Replacements in an antibody Fv designed against a putative plasmid stabilisation system protein

The target was a putative plasmid stabilisation system protein from Acetobacteraceae.

Target sequence: MELIYEPAALRDLKGLPKADAKRIMEALRLVVDRYPQRQSFVTEMQGAPGYWRLRKGDWRAIYRQTGTTIEVIRIGKRGEIYE

Starting Fv, with heavy and light chains each numbered sequentially: VH: QVQLVQSGAEVKKPGASVKVSCKASGYTFTEYYMHWVRQAPGQGLEWMGYIDPANGKTKYHQNFKDRVTMTRDTSISTAYMELSRLRSDDTAVYYCARELDPDYPKDQFLYWGQGTTVTVSS VL: DIVMSQSPSSLSASVGDRVTITCKSSQSILLSYINVNLLAWYQQKPGKSPKLLIYWASTRVSGVPDRFSGSGSGTDFTLTISSLQPEDFATYYCQQAYKGSTFGQGTKLEIK

Predicted starting complex, target first:
């Protein structure tokens, strides 16, 4: 299982406090390392098959899972990630 | 079970203000945006704006931004919408509405209050 | 604002009929990074609050009957009711959530 960050997600990470960025990256690594075990902090987006959201406190990440790849699309705060 | 209960009907004169309340229960009030939507008699739905109950941040539709104030009191899980300088064309049913899911794109309204009729007449 | 135009404004149909209501947005409402159109459909009966039926153009809310379906691409969207029931006579609204929110003017569905 491979973890890839899209350019927009990398830019999002740079805008986070370092401790929060580390927390999000570690959570995403856990999703990959424990695959196919579903982690309690992720949910598949019902209206967008193959797209997932990750929750850690007030932080969210959106990723796409295709075969052996998890592709992180965006990272942001609750409610702001879609703006 | 999610429930949104609004304050009762209001009759106002032009130039006055009205403040409508929306008390939420059955969910964690601060986790979901609260929206306000109005409907004039025999007309369609008009979105007015939203509030994030967690921090009080708001966004207003341009048609209302100079007359509307949305607030909340998290201790009683209640949102408020105040509309000032009322005109006769502000006569409408005013709804509070909770979004579907805080992590989905906003502005899909899964739960609605029962509506508050505001009548503005001279 | 993104203008939402519904068609028809009203229609008459019989129980068991298949009906189609269309909604057209003045610009694309596609949220490209998750590839979904931010379009919802609501049902409203007289004296009642609106009820969400479908979000993201085609995703049915839990508990909404299978006879309701949504579809569309680009700027053109459709709500279909495959076999009308007596409780389906109501006004239907589309709504975009891409930039703020705007509703279509509504489609009144009456019993024939």
């Amino acid at each position: 299982m491979e973890l890839i960050y899209e350019p927009a997600a990398l830019r999002d990470l740079k805008g986070l406090p370092k401790a929060d960025a580390k927390r999000i990256m570690e959570a995403l690594r856990l999703v990959v390392d424990r695959y196919p075990q579903r982690q309690s902090f992720v949910t598949e987006m019902q209206g967008a098959p193959g797209y997932w959201r990750l929750r850690k406190g007030d932080w969210r990440a959106i990723y796409r899972q295709t075969g052996t790849t998890i592709e992180v699309i965006r990272i942001g705060k609750r409610g702001e990630i879609y703006e | 079970q999610v429930q949104l209960v609004q304050s009762g009907a209001e009759v106002k004169k032009p130039g006055a203000s009205v403040k409508v309340s929306c008390k939420a229960s059955g969910y964690t009030f601060t986790e979901y945006y609260m929206h306000w939507v109005r409907q004039a008699p025999g007309q369609g739905l008009e979105w007015m704006g939203y509030i994030d109950p967690a921090n009080g941040k708001t966004k207003y539709h341009q048609n209302f931004k100079d007359r509307v104030t949305m607030t909340r009191d998290t201790s009683i899980s209640t949102a408020y919408m105040e509309l000032s300088r009322l005109r006769s064309d502000d006569t409408a049913v005013y709804y509070c509405a909770r979004e579907l899911d805080p992590d989905y794109p906003k502005d899909q309204f899964l739960y609605w209050g029962q509506g508050t009729t505001v009548t503005v007449s001279s | 604002d993104i203008v939402m135009s519904q068609s028809p404004s009203s229609l008459s149909a019989s129980v068991g009929d298949r009906v189609t209501i269309t909604c057209k947005s003045s610009q694309s409402i596609l949220l490209s990074y998750i590839n979904v159109n931010l379009l919802a459909w609501y049902q409203q009966k007289p004296g009642k609050s609106p009820k969400l039926l479908i979000y993201w153009a085609s995703t049915r809310v839990s508990g909404v009957p299978d006879r309701f379906s949504g579809s569309g691409s680009g700027t053109d969207f459709t709500l279909t009711i495959s076999s009308l029931q007596p409780e389906d006579f109501a006004t239907y609204y589309c709504q975009q959530a891409y930039k703020g929110s705007t509703f279509g003017q509504g489609t009144k569905l009456e019993i024939k």

Nothing was measured in the laboratory, and every structure and effect described here was a computational prediction.

(1) The replacement heavy D52Q, in CDR-H2, made predicted binding weaker than that of the starting design. The aspartate had formed a salt bridge with R78, in a loop of the target. The mutant could not be placed reliably on the target, so the contacts of the glutamine were unknown. Glutamine is polar but uncharged, which suggested that the negative charge facing target R78 mattered. The starting design remained the best design so far.

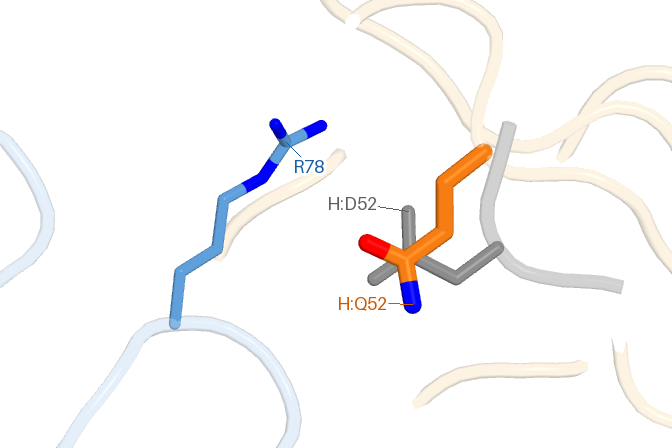
Heavy D52Q beside target R78, with the old side chain in gray, the new one in orange and the target in blue. Each close-up shows one of several predicted models, with close polar atoms joined by dashes; the discussion ignores those that don't recur across predictions.

(2) With heavy Y104N, in CDR-H3, computed binding went up. The tyrosine had rested against target M45 and R53 and hydrogen-bonded to the backbone of target Q46. Asparagine exchanged these contacts for a hydrogen bond to R53, on a target strand. A small polar amide may have suited the space beside this arginine better than a bulky ring. This mutant became the best design so far.

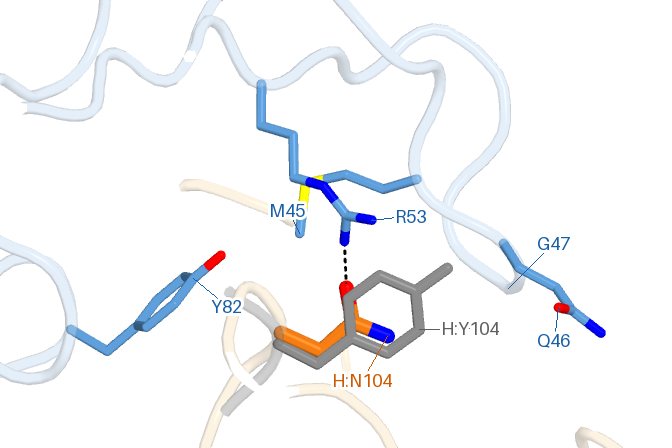
Heavy Y104N with target M45, Q46, G47, R53 and Y82.

(3) Light Y33S, in CDR-L1, left predicted binding about the same. The tyrosine had lain against target I73, R74 and Y82 and made a hydrogen bond to the backbone of target I81, whereas serine only grazed target Y51 and I73. Elsewhere, heavy E31 gained a salt bridge with target R55, which may have offset the lost packing. The replacement was not kept.

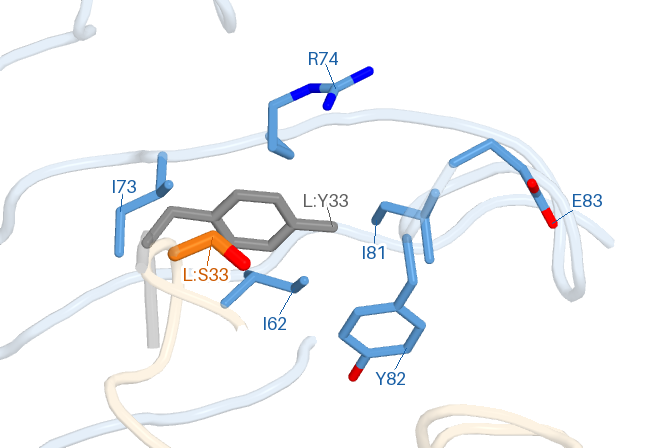
Light Y33S with target I73, R74, I81 and Y82 among the surrounding residues.

(4) The predicted effect of heavy P105T, in CDR-H3, was neutral. Proline had contacted Y82 in a target helix, while threonine sat against target G79 and hydrogen-bonded to target E83. Its neighbors also changed partners. Heavy D103 gained packing and a salt bridge with target R78 but lost its packing against target R53 and its backbone hydrogen bond to target Y82. Heavy N104 traded its hydrogen bond to target R53 for contact with target Y82. The gains and losses apparently balanced, and proline was retained.

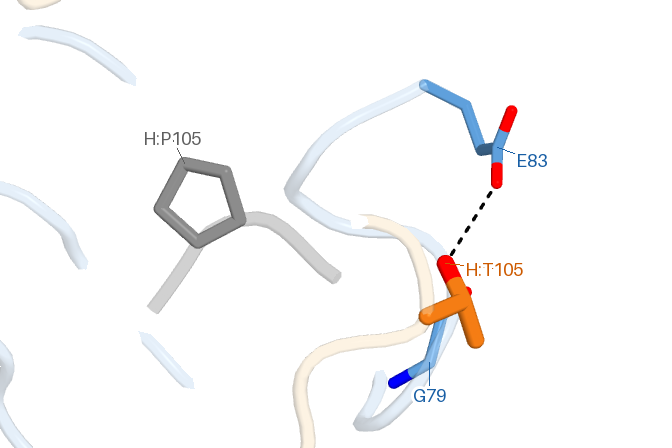
Heavy P105T near target G79 and E83, with the earlier binder superimposed on the mutant's pose.

(5) Light I34F, in CDR-L1, was predicted to impair binding severely. In the best design so far, the isoleucine was nestled against target M45 and Y51. No dependable model of the mutant complex was obtained. Because both side chains are hydrophobic, shape was the likelier cause: a larger, rigid ring may not have fitted where the branched aliphatic side chain did. Isoleucine stayed.

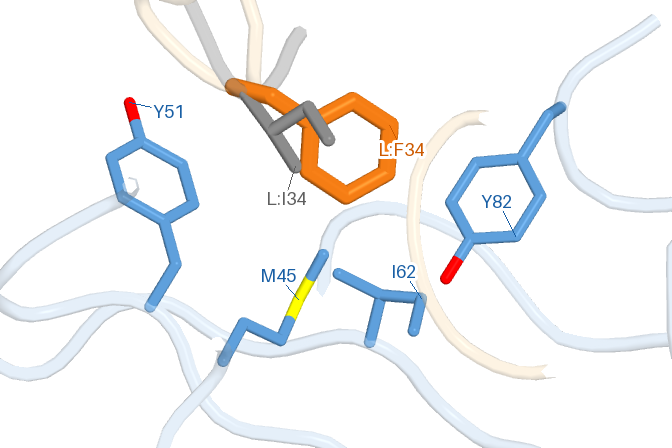
Light I34F with target M45, Y51, I62 and Y82.

(6) Heavy D101K, a charge reversal in CDR-H3, produced no appreciable change in computed binding. The aspartate's salt bridge with target R53 disappeared, and the lysine made only marginal contact with target Q46. Heavy D103 gained packing and a salt bridge with target R78, and heavy N104 came to rest on target Y82. Against this, heavy Y33 lost contact with target R78, and heavy D103 lost its packing against target R60 and its backbone hydrogen bond to target Y82. The original salt bridge thus seemed dispensable, perhaps because the loop could compensate. The mutant was not carried forward.

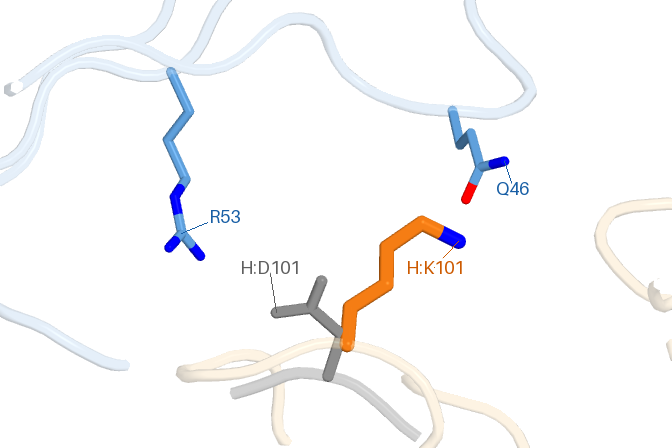
Heavy D101K with target Q46 and R53.

(7) Light Y33L was computed to be favorable. Leucine preserved the tyrosine's packing against target I73, R74 and Y82, although the hydrogen bond to the backbone of target I81 was gone. Since serine had also given up that bond at no net cost, it probably contributed little. A compact hydrophobic side chain may have fitted this patch better than tyrosine while supplying packing that serine could not. The best design so far now carried light L33 together with heavy N104.

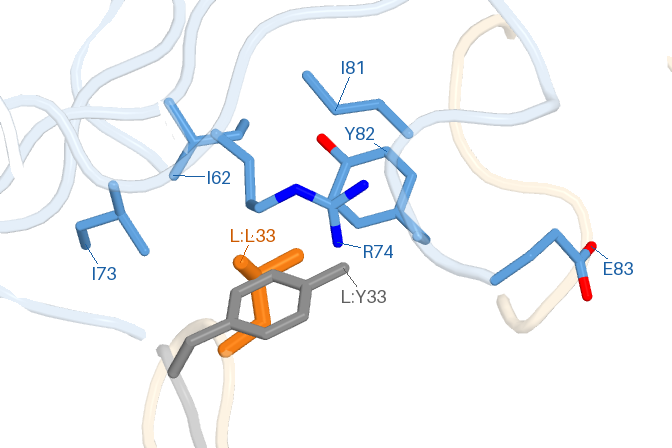
Light Y33L with target I62, I73, R74, I81, Y82 and E83.

(8) After the framework replacement light Y55V, computed binding went down. The tyrosine had only brushed target Q46, and the shorter valine had no consistent contact with the target. Light T59 also lost its contact with target G47. Despite its limited direct contact, the ring may have helped to hold this part of the light chain against the target loop. Tyrosine was retained.

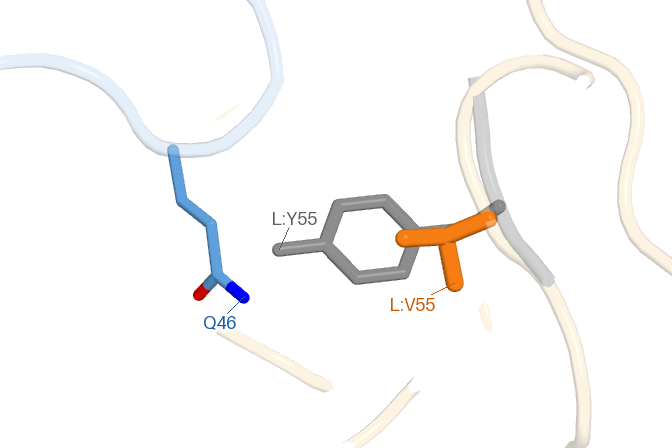
Light Y55V beside target Q46.

(9) Heavy P105T, now tested in the design containing light L33, again left predicted binding essentially unchanged. Here proline already lay against target G79. Threonine maintained that contact and added a hydrogen bond to target E83, against which heavy K106 also packed. An added hydrogen bond need not bring a net gain, since polar groups give up bonds to water to form it, and that may have been the case here. The replacement was not adopted.

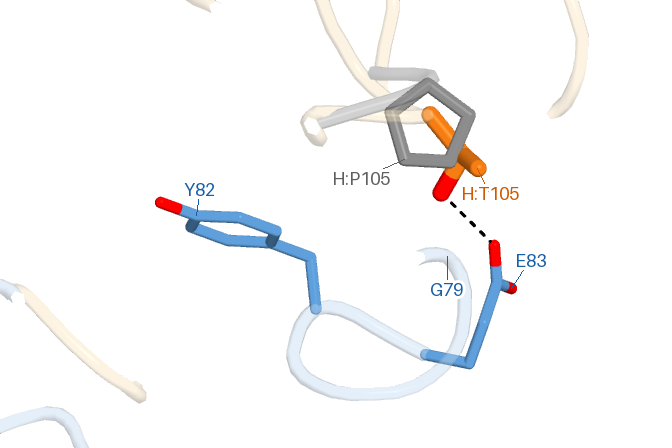
Heavy P105T with target G79, Y82 and E83.

(10) For heavy E99P, at the start of CDR-H3, the predicted effect was large and positive. Neither residue made persistent contact with the target. Elsewhere, heavy K106 gained a hydrogen bond to the backbone of target Y82 and light L33 lost contact with target I73, changes that did not readily explain so large an effect. Proline may have restricted the loop to a suitable shape, or removing the glutamate may have relieved an unfavorable charge at its base. The mutant became the best design so far.

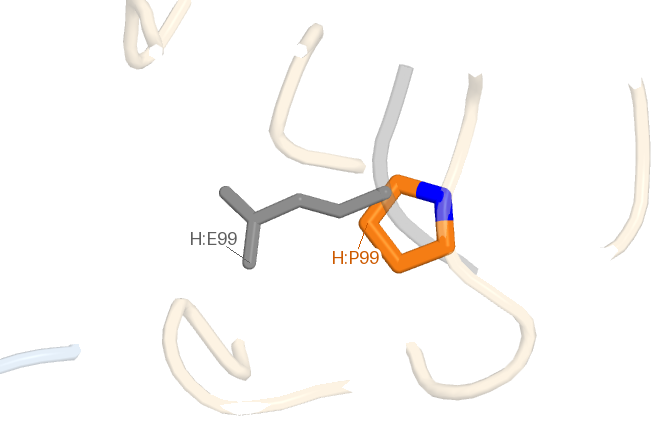
Heavy E99P, with no target residue near enough to be shown.

(11) Light Y55F was computed to be neutral. In the best design so far, the tyrosine lay against target Q46, and phenylalanine contacted both Q46 and the adjacent G47. Taken with the valine mutant, this suggested that the aromatic ring was the useful feature and that the hydroxyl was optional. The position was left as tyrosine.

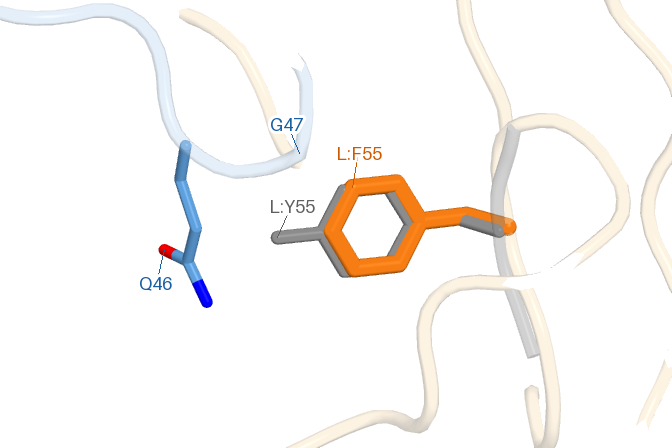
Light Y55F with target Q46 and G47.

(12) With heavy A54R, in CDR-H2, computed binding stayed roughly level. Alanine had scarcely reached target R78. Arginine packed against that residue, formed a salt bridge with target D58 and hydrogen-bonded to the backbone of target G57, while heavy P102 gained a backbone hydrogen bond to target R53. However, the new positive charge lay close to target R60 and R78, and repulsion plausibly cancelled the benefit of the added contacts. Alanine was kept.

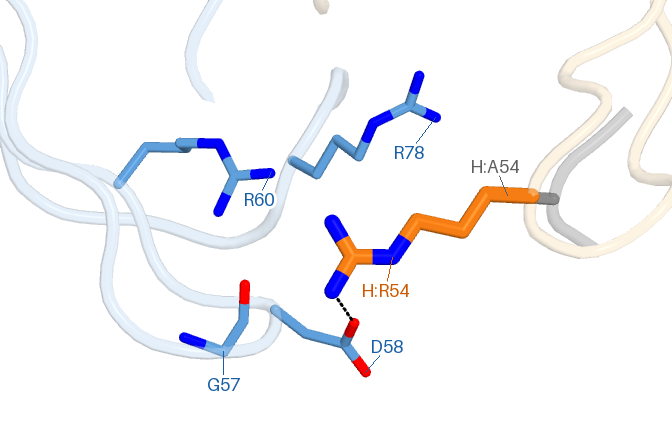
Heavy A54R with target G57, D58, R60 and R78.

(13) Light W56Y, in CDR-L2, was predicted to improve binding. Tryptophan had covered target Q46, G47 and A48, whereas tyrosine rested on G47 alone, and light T59 lost its contact with that glycine. The reduced contact did not itself account for the gain. One possibility was that the smaller ring was easier to accommodate against this target loop. The replacement joined the best design so far.

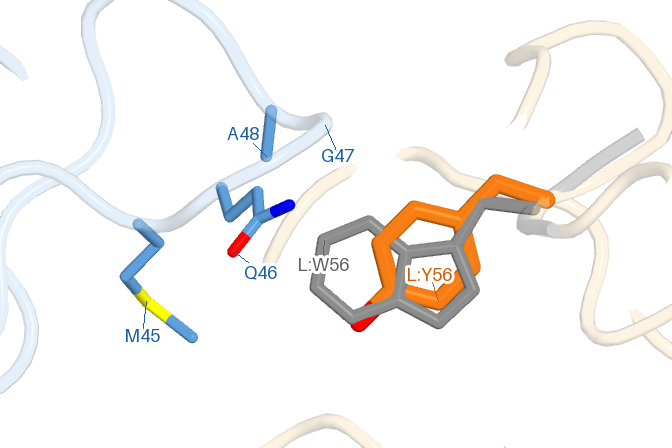
Light W56Y with target M45, Q46, G47 and A48.

(14) Light Y56E, at the same position, made predicted binding much weaker. Glutamate still lay against target G47, as tyrosine had, so the contacts offered no explanation. Glycine leaves the backbone exposed, and a flat aromatic ring may have covered it better than a flexible, charged side chain, which is costly to remove from water. Tyrosine remained in place.

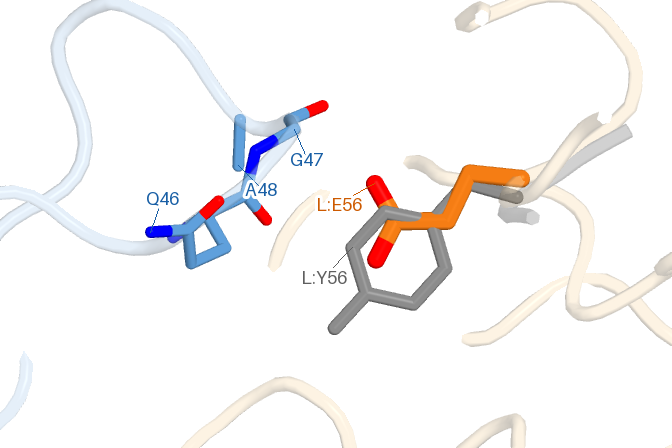
Light Y56E with target Q46, G47 and A48.

(15) Heavy D103P, in CDR-H3, was computed to be highly unfavorable. The aspartate had formed salt bridges with target R55, R60 and R78, packed against R78 and shared a backbone-to-backbone hydrogen bond with target G79. The mutant's position on the target was too uncertain for its contacts to be described. Proline removes the negative charge, lacks a backbone amide hydrogen and constrains the loop, and any of these could have contributed. The mutant was set aside.

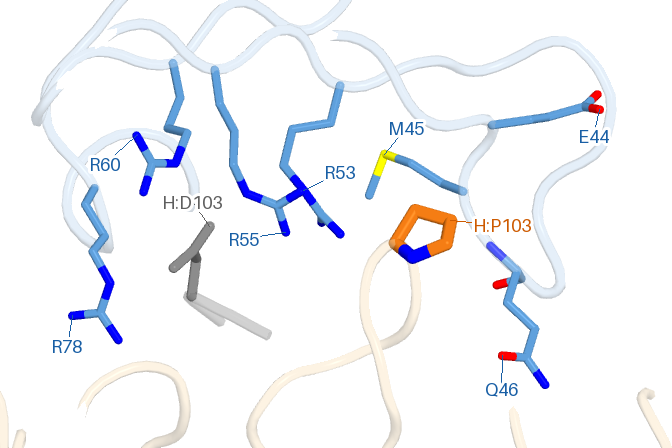
Heavy D103P superimposed on the earlier design's pose, with target residues including R53, R55, R60 and R78.

The best design overall was mutant 13, which combined heavy E99P and Y104N with light Y33L and W56Y. Its predicted binding was much stronger than that of the starting design, and its interface was modelled with confidence.

Final Fv sequence: VH: QVQLVQSGAEVKKPGASVKVSCKASGYTFTEYYMHWVRQAPGQGLEWMGYIDPANGKTKYHQNFKDRVTMTRDTSISTAYMELSRLRSDDTAVYYCARPLDPDNPKDQFLYWGQGTTVTVSS VL: DIVMSQSPSSLSASVGDRVTITCKSSQSILLSLINVNLLAWYQQKPGKSPKLLIYYASTRVSGVPDRFSGSGSGTDFTLTISSLQPEDFATYYCQQAYKGSTFGQGTKLEIK

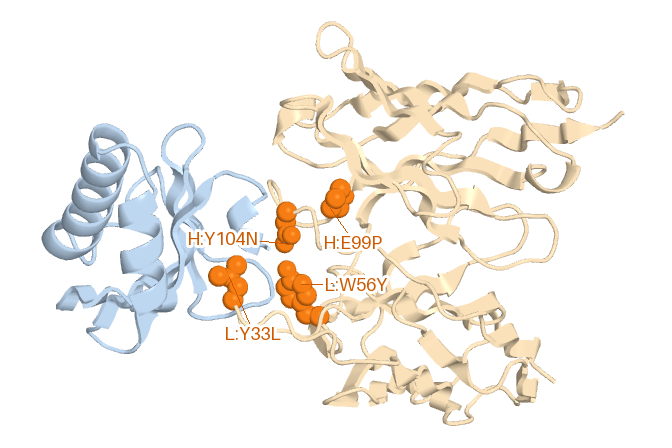
The whole final complex, with the target in pale blue, the binder in pale orange and the side chains that differ from the starting design as orange spheres.

Taken together, the predictions favored acidic residues facing the target's arginines. The main positions were heavy D103, which engaged target R55, R60 and R78, and heavy D52, which paired with R78 alongside backbone hydrogen bonds from heavy T30 and E31. The salt bridge from heavy D101 to target R53 appeared less important. Elsewhere in CDR-H3, the predictions preferred a small polar asparagine to tyrosine at heavy 104 and, strongly, proline to glutamate at heavy 99, away from the target. Heavy 105 accepted either proline or threonine.

On the light chain, the predictions favored medium-sized aliphatic side chains in CDR-L1, with L33 against target I62, R74 and Y82, and I34 against target M45, A48 and Y51. The target loop at Q46 and G47 was best matched by single aromatic rings: tyrosine or phenylalanine at light 55 and tyrosine at light 56. The predictions argued against a neutral glutamine at heavy 52, proline at heavy 103, a bulky phenylalanine at light 34, a short valine at light 55 and a charged glutamate at light 56. Additional contacts alone did not reliably improve computed binding, as when arginine at heavy 54 gained new partners but brought a positive charge close to the target's own.